Interviewer: The target is the poxvirus dual specificity protein phosphatase OPG106: MDKKSLYKYLLLRSTGDMHKAKSPTIMTRVTNNVYLGNYKNAMDAPSSEVKFKYVLNLTMDKYTLPNSNINIIHIPLVDDTTTDISKYFDDVTAFLSKCDQRNEPVLVHCAAGVNRSGAMILAYLMSKNKESLPMLYFLYVYHSMRDLRGAFVENPSFKRQIIEKYVIDKN

The starting nanobody is: QWQLVESGGGLVQAGGSLRLSCTASGFNFILGNLGWYRQTAGNEREWVAFIRNNGRTNYADSVKGRFTISRDNAKNTVYLQMNSLKPEDTAVYYCAAILPLFKKTSWGQGTPVTVSS

Computed backbone of the complex, before any changes:
């Protein structure tokens, strides 16, 4: 299958019904130590039953979490069709992998917990792929996350960047 | 790489209870859809119960109301609580991780359950 046809197929098979999808309000555990959430989940992180060591802040808003020992890592991203998020994939996925290896809980968030943070979570899950069929693994992970959380990576440019890195370049 | 290890099987009297456990590694357990199957000699494996990553469960008619599947994502473990056991529940029980898009099922080694009358 050529690159153009593969992109079209995967975008079609990962398009959600936008008017039925709701932004999740509760953070979601996606691996043993990696959580996906929205801005409010990050503001509430110091009082969470999960003892977060890190918050990965993907919003444009630089903030502090007073009276906490949480380390905030800030990568300001815009949720649009022109932002290149792929330049962060290697560093973010390696960081999240270390969090899982060291049992250090991390909350990955943006404003709604759907596009910017969802894309980094999807990249992380794809980076762990040991299957020989990356196209099917992408669809499995994408739809598993929608089953688990609801609205997830609706931004088509972010989907394209993940497909390029983890499906096309591996195909 | 996907590893599934069952435990908790044994000999039990009819009407008794057993709890089977299956500990998983080598894949993202939290995203996984998991099930229990059973097999008697000379027969194909029979589906028993299934649990999705969102917690939804399904059961074979022969076990509804008696068996309960559950999962503990923190321990990477799926359970099968078997109550009101009958001699026809005697089988080797297998934990399975099901990947329908890959047409792939990963199996454990199985744990034998014997229900005496």
């Amino acid at each position: 299958m050529d690159k153009k046809s593969l992109y079209k197929y995967l975008l079609l098979r990962s398009t959600g019904d936008m008017h039925k999808a709701k932004s999740p309000t509760i953070m979601t555990r996606v691996t043993n130590n990696v959580y996906l959430g929205n801005y409010k989940n990050a503001m509430d992180a110091p009082s969470s039953e999960v003892k977060f060591k890190y918050v990965l802040n993907l919003t444009m808003d630089k903030y502090t979490l007073p009276n906490s020992n949480i380390n905030i890592i800030h990568i300001p991203l815009v949720d649009d069709t022109t932002t290149d998020i792929s330049k962060y994939f290697d560093d973010v996925t390696a960081f999240l992998s270390k969090c899982d290896q060291r049992n250090e809980p991390v909350l990955v968030h943006c404003a709604a917990g759907v596009n910017r943070s969802g894309a980094m979570i999807l990249a992380y899950l794809m980076s762990k792929n040991k299957e020989s069929l990356p196209m099917l693994y992408f669809l499995y992970v994408y739809h598993s996350m929608r089953d688990l959380r609801g609205a997830f990576v609706e931004n088509p440019s972010f989907k394209r960047q993940i497909i390029e890195k983890y499906v096309i370049d591996k195909n | 790489q996907w590893q599934l290890v069952e435990s908790g099987g044994g000999l039990v009297q009819a009407g008794g209870s057993l709890r089977l456990s299956c500990t998983a590694s080598g894949f993202n357990f939290i995203l996984g859809n998991l099930g229990w199957y059973r097999q008697t000699a000379g027969n194909e494996r029979e589906w028993v119960a299934f649990i999705r990553n969102n917690g939804r469960t399904n059961y074979a008619d022969s076990v509804k109301g008696r068996f309960t599947i559950s999962r503990d994502n923190a321990k990477n473990t799926v359970y099968l609580q078997m109550n009101s056991l009958k001699p026809e529940d005697t089988a080797v029980y297998y934990c399975a991780a099901i990947l329908p898009l890959f047409k792939k099922t990963s199996w454990g080694q199985g744990t034998p359950v014997t229900v005496s009358s």

Where do they meet?

Designer: Mainly on a helical target surface including Leu125 and the stretch from Leu136 to Leu148, beside a loop containing Arg29, Val30 and Thr31. The nanobody's first binding loop, CDR1, spans both regions, while CDR2 lies by target Ser144 and Asp147, and CDR3 around target Tyr140. Every structure and binding outcome here comes from computation, not measurement. Mutations are always in the nanobody, and numbering runs sequentially along each chain.

Interviewer: With the starting design as the reference, what does Leu99Asp do?

Designer: It is predicted to impair binding. In CDR3, Leu99 rests against target Tyr140, and a short, charged aspartate probably makes a poor partner for that ring. The variant has no reliable pose to confirm this.

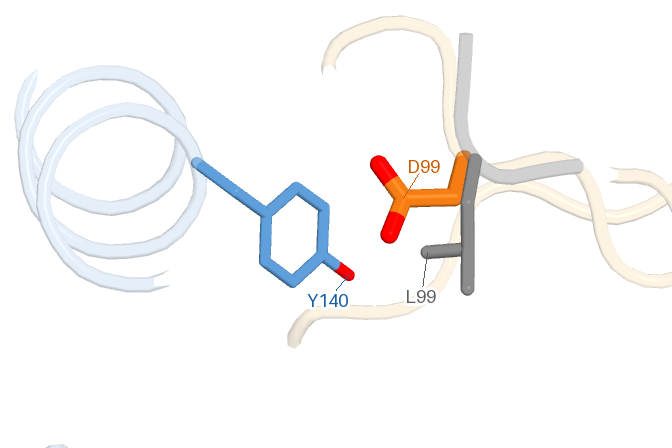
Leu99Asp laid onto the reference pose beside target Tyr140, with the old side chain gray, the new one orange and the target blue. Dashes in these pictures mark polar contacts in a single prediction; some don't hold up in repeat predictions, and the text doesn't count them.

Interviewer: What about Leu31Val/Leu101Asp/Phe102Leu?

Designer: That variant is far less likely to bind, by the model. Leu31 in CDR1 normally nestles against target Leu125, Ser144 and Met145, while Leu101 and Phe102 in CDR3 cover the target helix around Leu136 and Tyr140. Losing hydrophobic contact could explain it, but the pose is uncertain and the mutations act together.

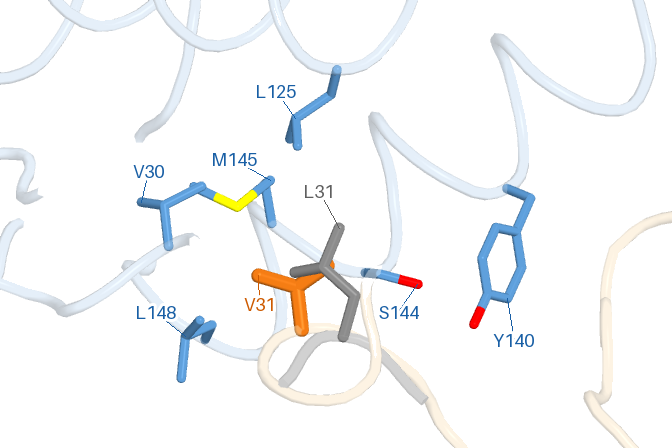
Leu31Val among target Leu125, Ser144 and Met145.

Interviewer: And Leu31Phe alone?

Designer: It is predicted to bind much more weakly. Phenylalanine keeps the hydrophobic character, so I suspect its broad ring fits badly where leucine meets target Leu125 and Met145. No dependable pose emerges.

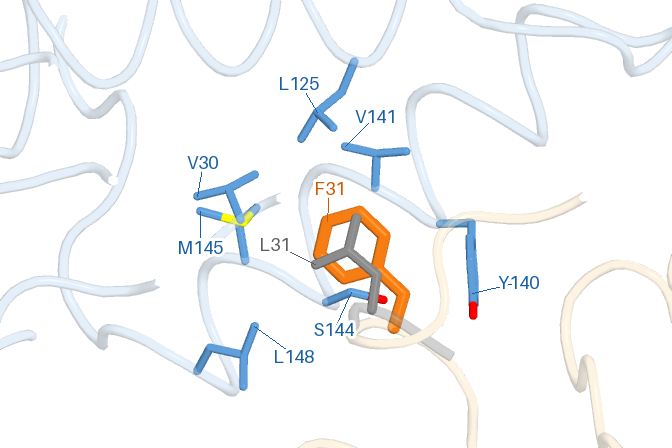
Leu31Phe near target Leu125, Val141 and Met145.

Interviewer: How does Leu31Met/Asn53Ser fare?

Designer: The pair is predicted to be very harmful. Besides replacing Leu31, it shortens Asn53 in CDR2, which hydrogen-bonds to the backbone of target Ser144. Serine may not reach as far, though the model cannot place this variant with confidence.

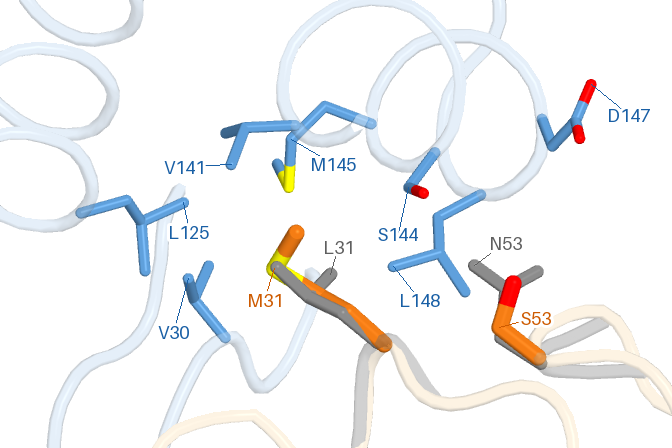
Leu31Met/Asn53Ser with target Leu125, Ser144 and Asp147.

Interviewer: What happens with Phe102Ile?

Designer: It is predicted to be harmless, leaving binding about the same, so the reference stays. Phenylalanine touches target Glu131, Leu136 and Tyr137, whereas isoleucine keeps only Leu136. Nanobody Leu101 also shifts from target Leu139 to His143. An aromatic ring seems dispensable at position 102.

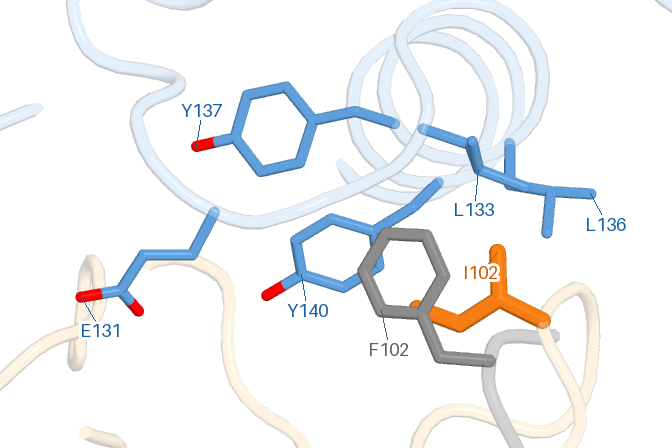
Phe102Ile beside target Glu131, Leu136 and Tyr137.

Interviewer: And Gly32Val/Asn58Tyr/Leu101Tyr?

Designer: This variant is predicted to bind more weakly. In the reference, Gly32 of CDR1 grazes target Tyr140, Asn58 of CDR2 makes no lasting contact, and Leu101 lies against target Leu139 and Tyr140. All three grow, but without a trustworthy pose the cause remains open.

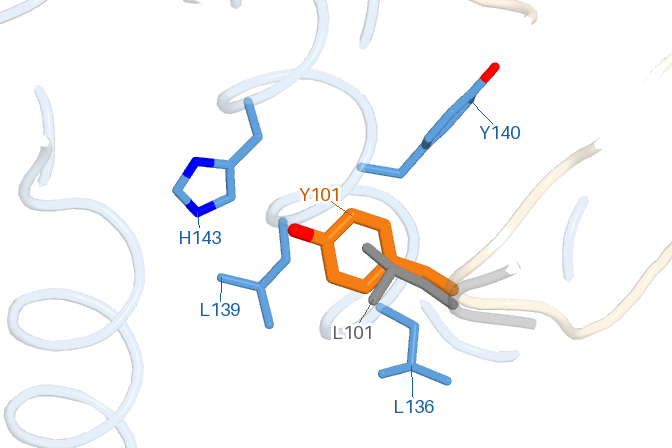
Leu101Tyr near target Leu139, Tyr140 and His143.

Interviewer: What comes of Ile30Thr/Leu101Tyr/Phe102Gly?

Designer: Together they are predicted to impair binding severely. Ile30 in CDR1 lies along target Arg29, Val30 and Thr31. Threonine offers less nonpolar surface there, and glycine removes the side chain at 102 entirely. Both ends of the interface may suffer, although the new contacts are unresolved.

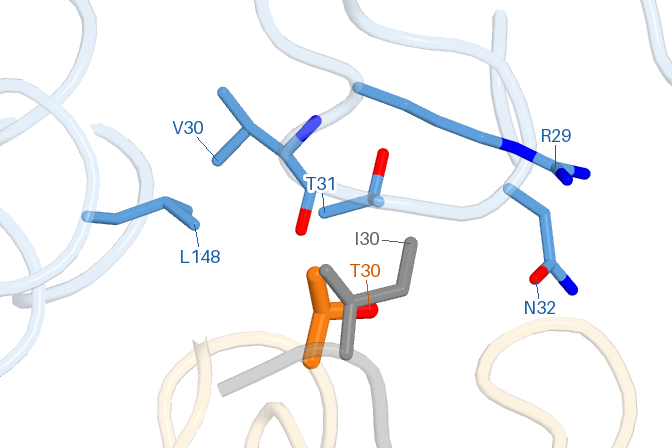
Ile30Thr beside target Arg29, Val30 and Thr31.

Interviewer: How about Leu31Met/Asn53Val?

Designer: By the model, it is much less likely to bind, and it finds no settled pose. Valine's side chain cannot reproduce Asn53's hydrogen bond to target Ser144. Both variants carrying Met31 fare badly, but each also changes position 53, so methionine cannot take the blame alone.

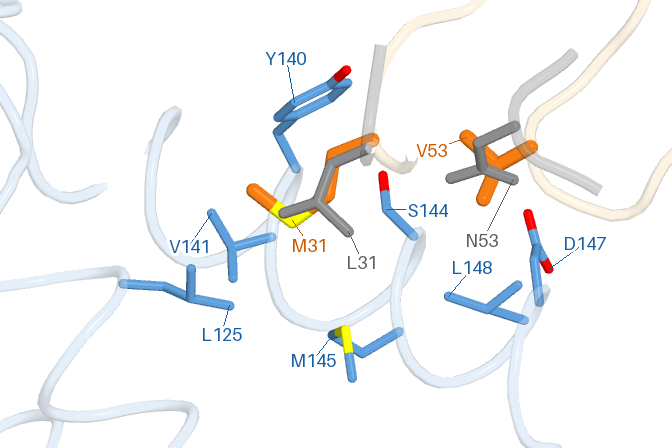
Leu31Met/Asn53Val with target Ser144, Met145 and Leu148.

Interviewer: And Leu31Asn/Asn54Tyr?

Designer: This pair is predicted to bind far more weakly. A polar amide replaces leucine at a largely hydrophobic spot, while a bulky ring replaces CDR2's Asn54 against target Asp147. Either could be costly, and the resulting geometry is uncertain.

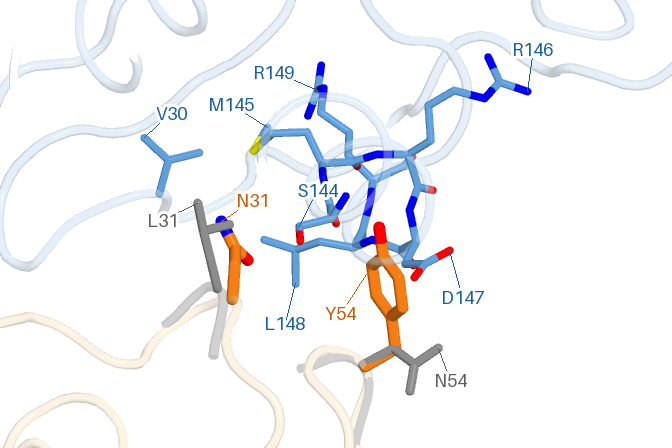
Leu31Asn/Asn54Tyr laid onto the reference pose near target Ser144, Met145 and Asp147.

Interviewer: What does Asn28Glu/Gly32Ala/Asn54Ser do?

Designer: It is predicted to be harmful. Asn28 in CDR1 hydrogen-bonds to the backbone of target Val30, and glutamate, lacking an amide donor, might lose that bond. With no firm pose, the changes beside target Tyr140 and Asp147 remain suspects too.

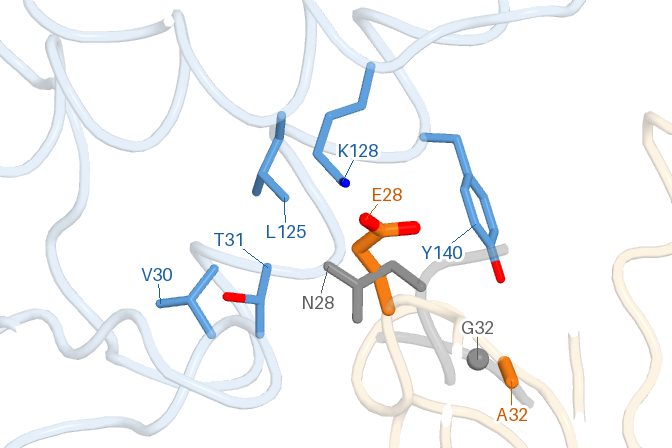
Asn28Glu/Gly32Ala with target Val30, Lys128 and Tyr140.

Interviewer: And Phe102Leu by itself?

Designer: It is predicted to bind more tightly and becomes the reference. Leucine keeps target Leu136 and Tyr137 and trades Glu131 for Tyr140, apparently suiting this hydrophobic patch better than phenylalanine or isoleucine. Nanobody Leu101 moves from target Leu139 to His143, but that also happens with Ile102, without benefit. The earlier triple containing Leu102 therefore probably suffers from its other mutations.

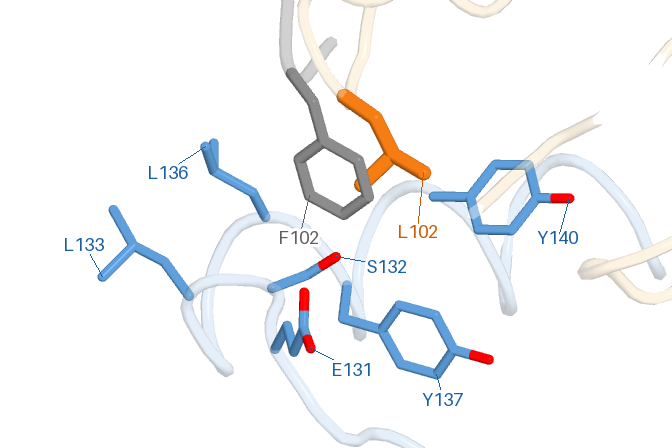
Phe102Leu among target Leu136, Tyr137 and Tyr140.

Interviewer: From there, what about Leu99Arg/Leu101Tyr?

Designer: The pair is predicted to improve binding, and both mutations carry forward. Arg99 still leans on target Tyr140, as a long side chain can. Tyr101 holds target Tyr140 and His143 and adds Leu139. That wider coverage may help, though neither mutation is assessed alone.

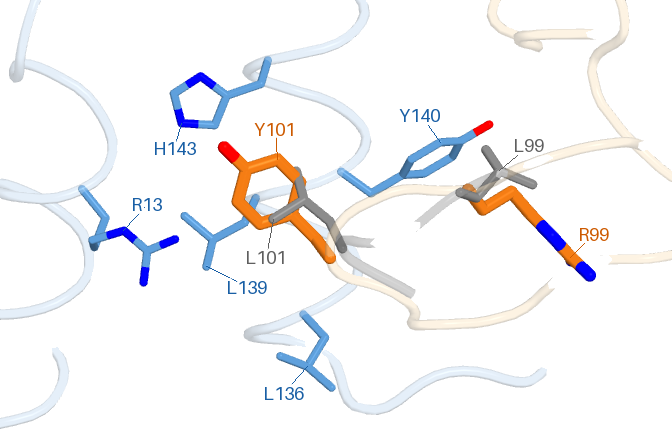
Leu99Arg/Leu101Tyr near target Leu139, Tyr140 and His143.

Interviewer: How does Asn54Lys compare?

Designer: It is less likely to bind, by the model. Asn54 sits against target Asp147 and hydrogen-bonds to its backbone, whereas lysine only brushes Asp147 and Leu148. A salt bridge from nanobody Lys104 to target Glu131 also disappears. Opposite charge near Asp147 seems a poor substitute for a well-placed amide.

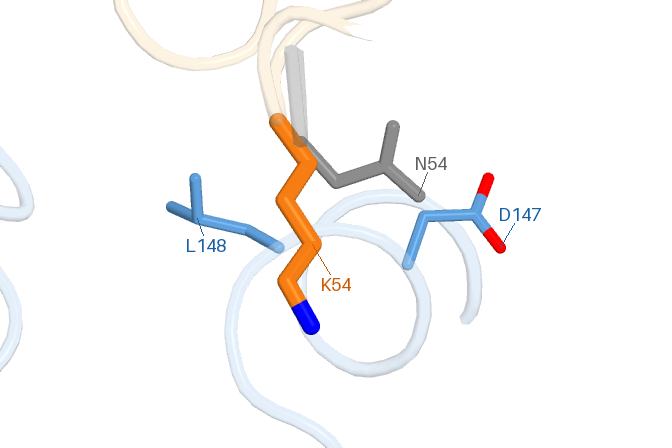
Asn54Lys beside target Asp147 and Leu148.

Interviewer: And Ile30Asn/Pro100Ser/Tyr101Arg?

Designer: That combination is predicted to impair binding. Asn30 gains a hydrogen bond to target Arg29, as does the backbone of nanobody Asn73, but position 30 loses target Thr31. In CDR3, Ser100 gives up proline's faint touch on target Tyr140, and Arg101 loses target Leu139. Nanobody Leu31 also leaves target Leu125. The lost packing plausibly outweighs the new bonds.

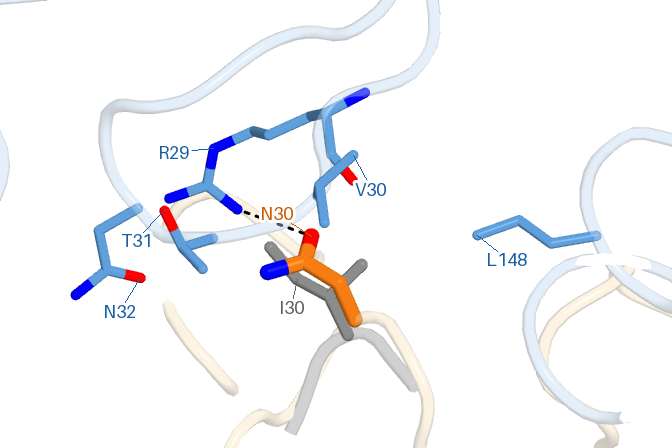
Ile30Asn with target Arg29, Val30 and Thr31.

Interviewer: What of Gly32Ala/Asn53Arg/Leu102Ile?

Designer: It is predicted to bind more weakly. Arg53 hydrogen-bonds to target Ser144 and adds a salt bridge with Asp147, while Ala32 still only skims target Tyr140. However, Ile102 loses target Leu136 and Tyr137, Leu31 loses target Met145, and the nanobody's Lys104 bridge goes. Again, a new polar contact may not repay reduced hydrophobic packing.

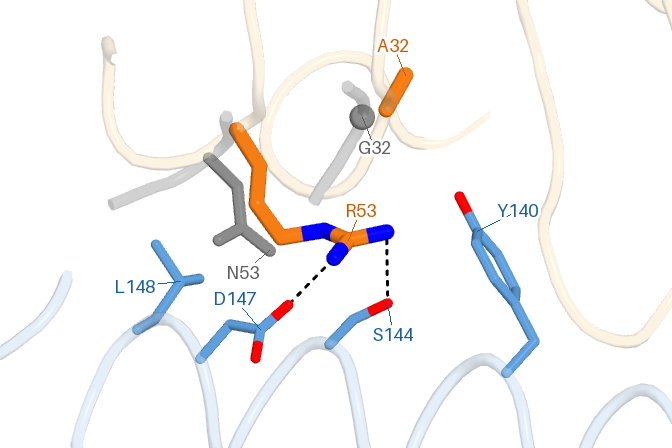
Gly32Ala/Asn53Arg near target Tyr140, Ser144 and Asp147.

Interviewer: How about Leu31Phe/Gly32Met?

Designer: It is predicted to be very harmful, with no convincing pose. Methionine adds bulk where glycine lies close to target Tyr140. Phe31 alone is already damaging in the starting design, so disturbed packing at target Leu125 and Met145 may be explanation enough.

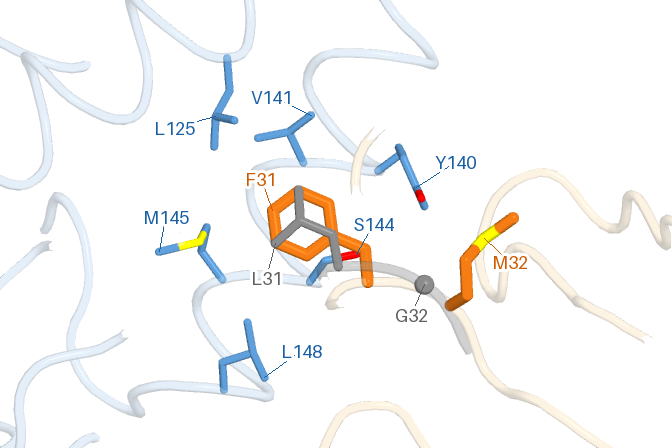
Leu31Phe/Gly32Met among target Leu125, Tyr140 and Met145.

Interviewer: And Gly32Thr/Arg99Phe/Pro100Arg?

Designer: This variant is predicted to bind more tightly and becomes the reference. Thr32 turns a glancing contact with target Tyr140 into a hydrogen bond, Phe99 takes over arginine's contact with that residue, and Arg100, like proline, hardly reaches it. The new bond or the aromatic pairing may help, but their effects cannot be separated. The bridge from nanobody Lys104 to target Glu131 is lost here too, suggesting it is dispensable.

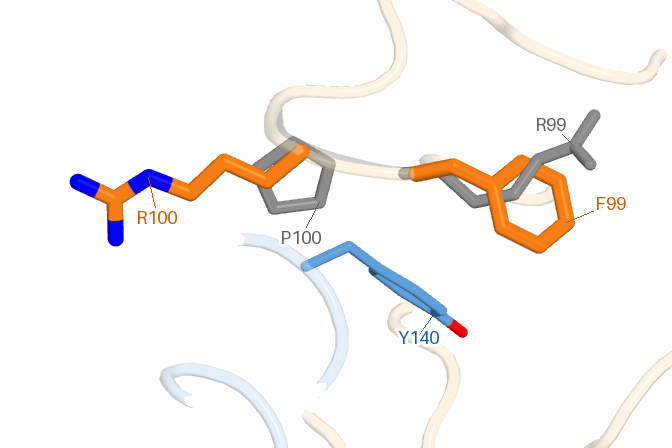
Arg99Phe/Pro100Arg beside target Tyr140.

Interviewer: Which design comes out best overall?

Designer: That one, carrying Gly32Thr/Leu99Phe/Pro100Arg/Leu101Tyr/Phe102Leu. It is predicted to bind far more tightly than the start, with a confidently modelled interface. Its sequence is: QWQLVESGGGLVQAGGSLRLSCTASGFNFILTNLGWYRQTAGNEREWVAFIRNNGRTNYADSVKGRFTISRDNAKNTVYLQMNSLKPEDTAVYYCAAIFRYLKKTSWGQGTPVTVSS

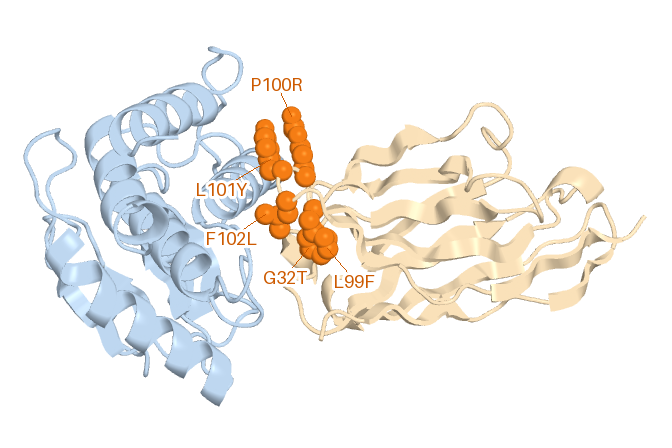
The final complex, with the target pale blue, the nanobody pale orange and side chains that differ from the start as orange spheres.

Interviewer: So what does this target want from a binder?

Designer: The predictions favor surrounding target Tyr140 and covering its helical neighbors. The best design does so with phenylalanine at nanobody position 99, tyrosine at 101, a hydrogen-bonding threonine at 32 and leucine at 102, though only that leucine's benefit is isolated. They also favor keeping hydrophobic Ile30 and especially Leu31 in CDR1, along with the nanobody asparagines at 28, 53 and 54, whose short amides bond to the target backbone.

They argue against aspartate at 99, lysine at 54 and phenylalanine at 31, and every other replacement of Leu31 fares badly too, albeit alongside other mutations. Extra hydrogen bonds or salt bridges appear unrewarding when they come at the cost of hydrophobic packing.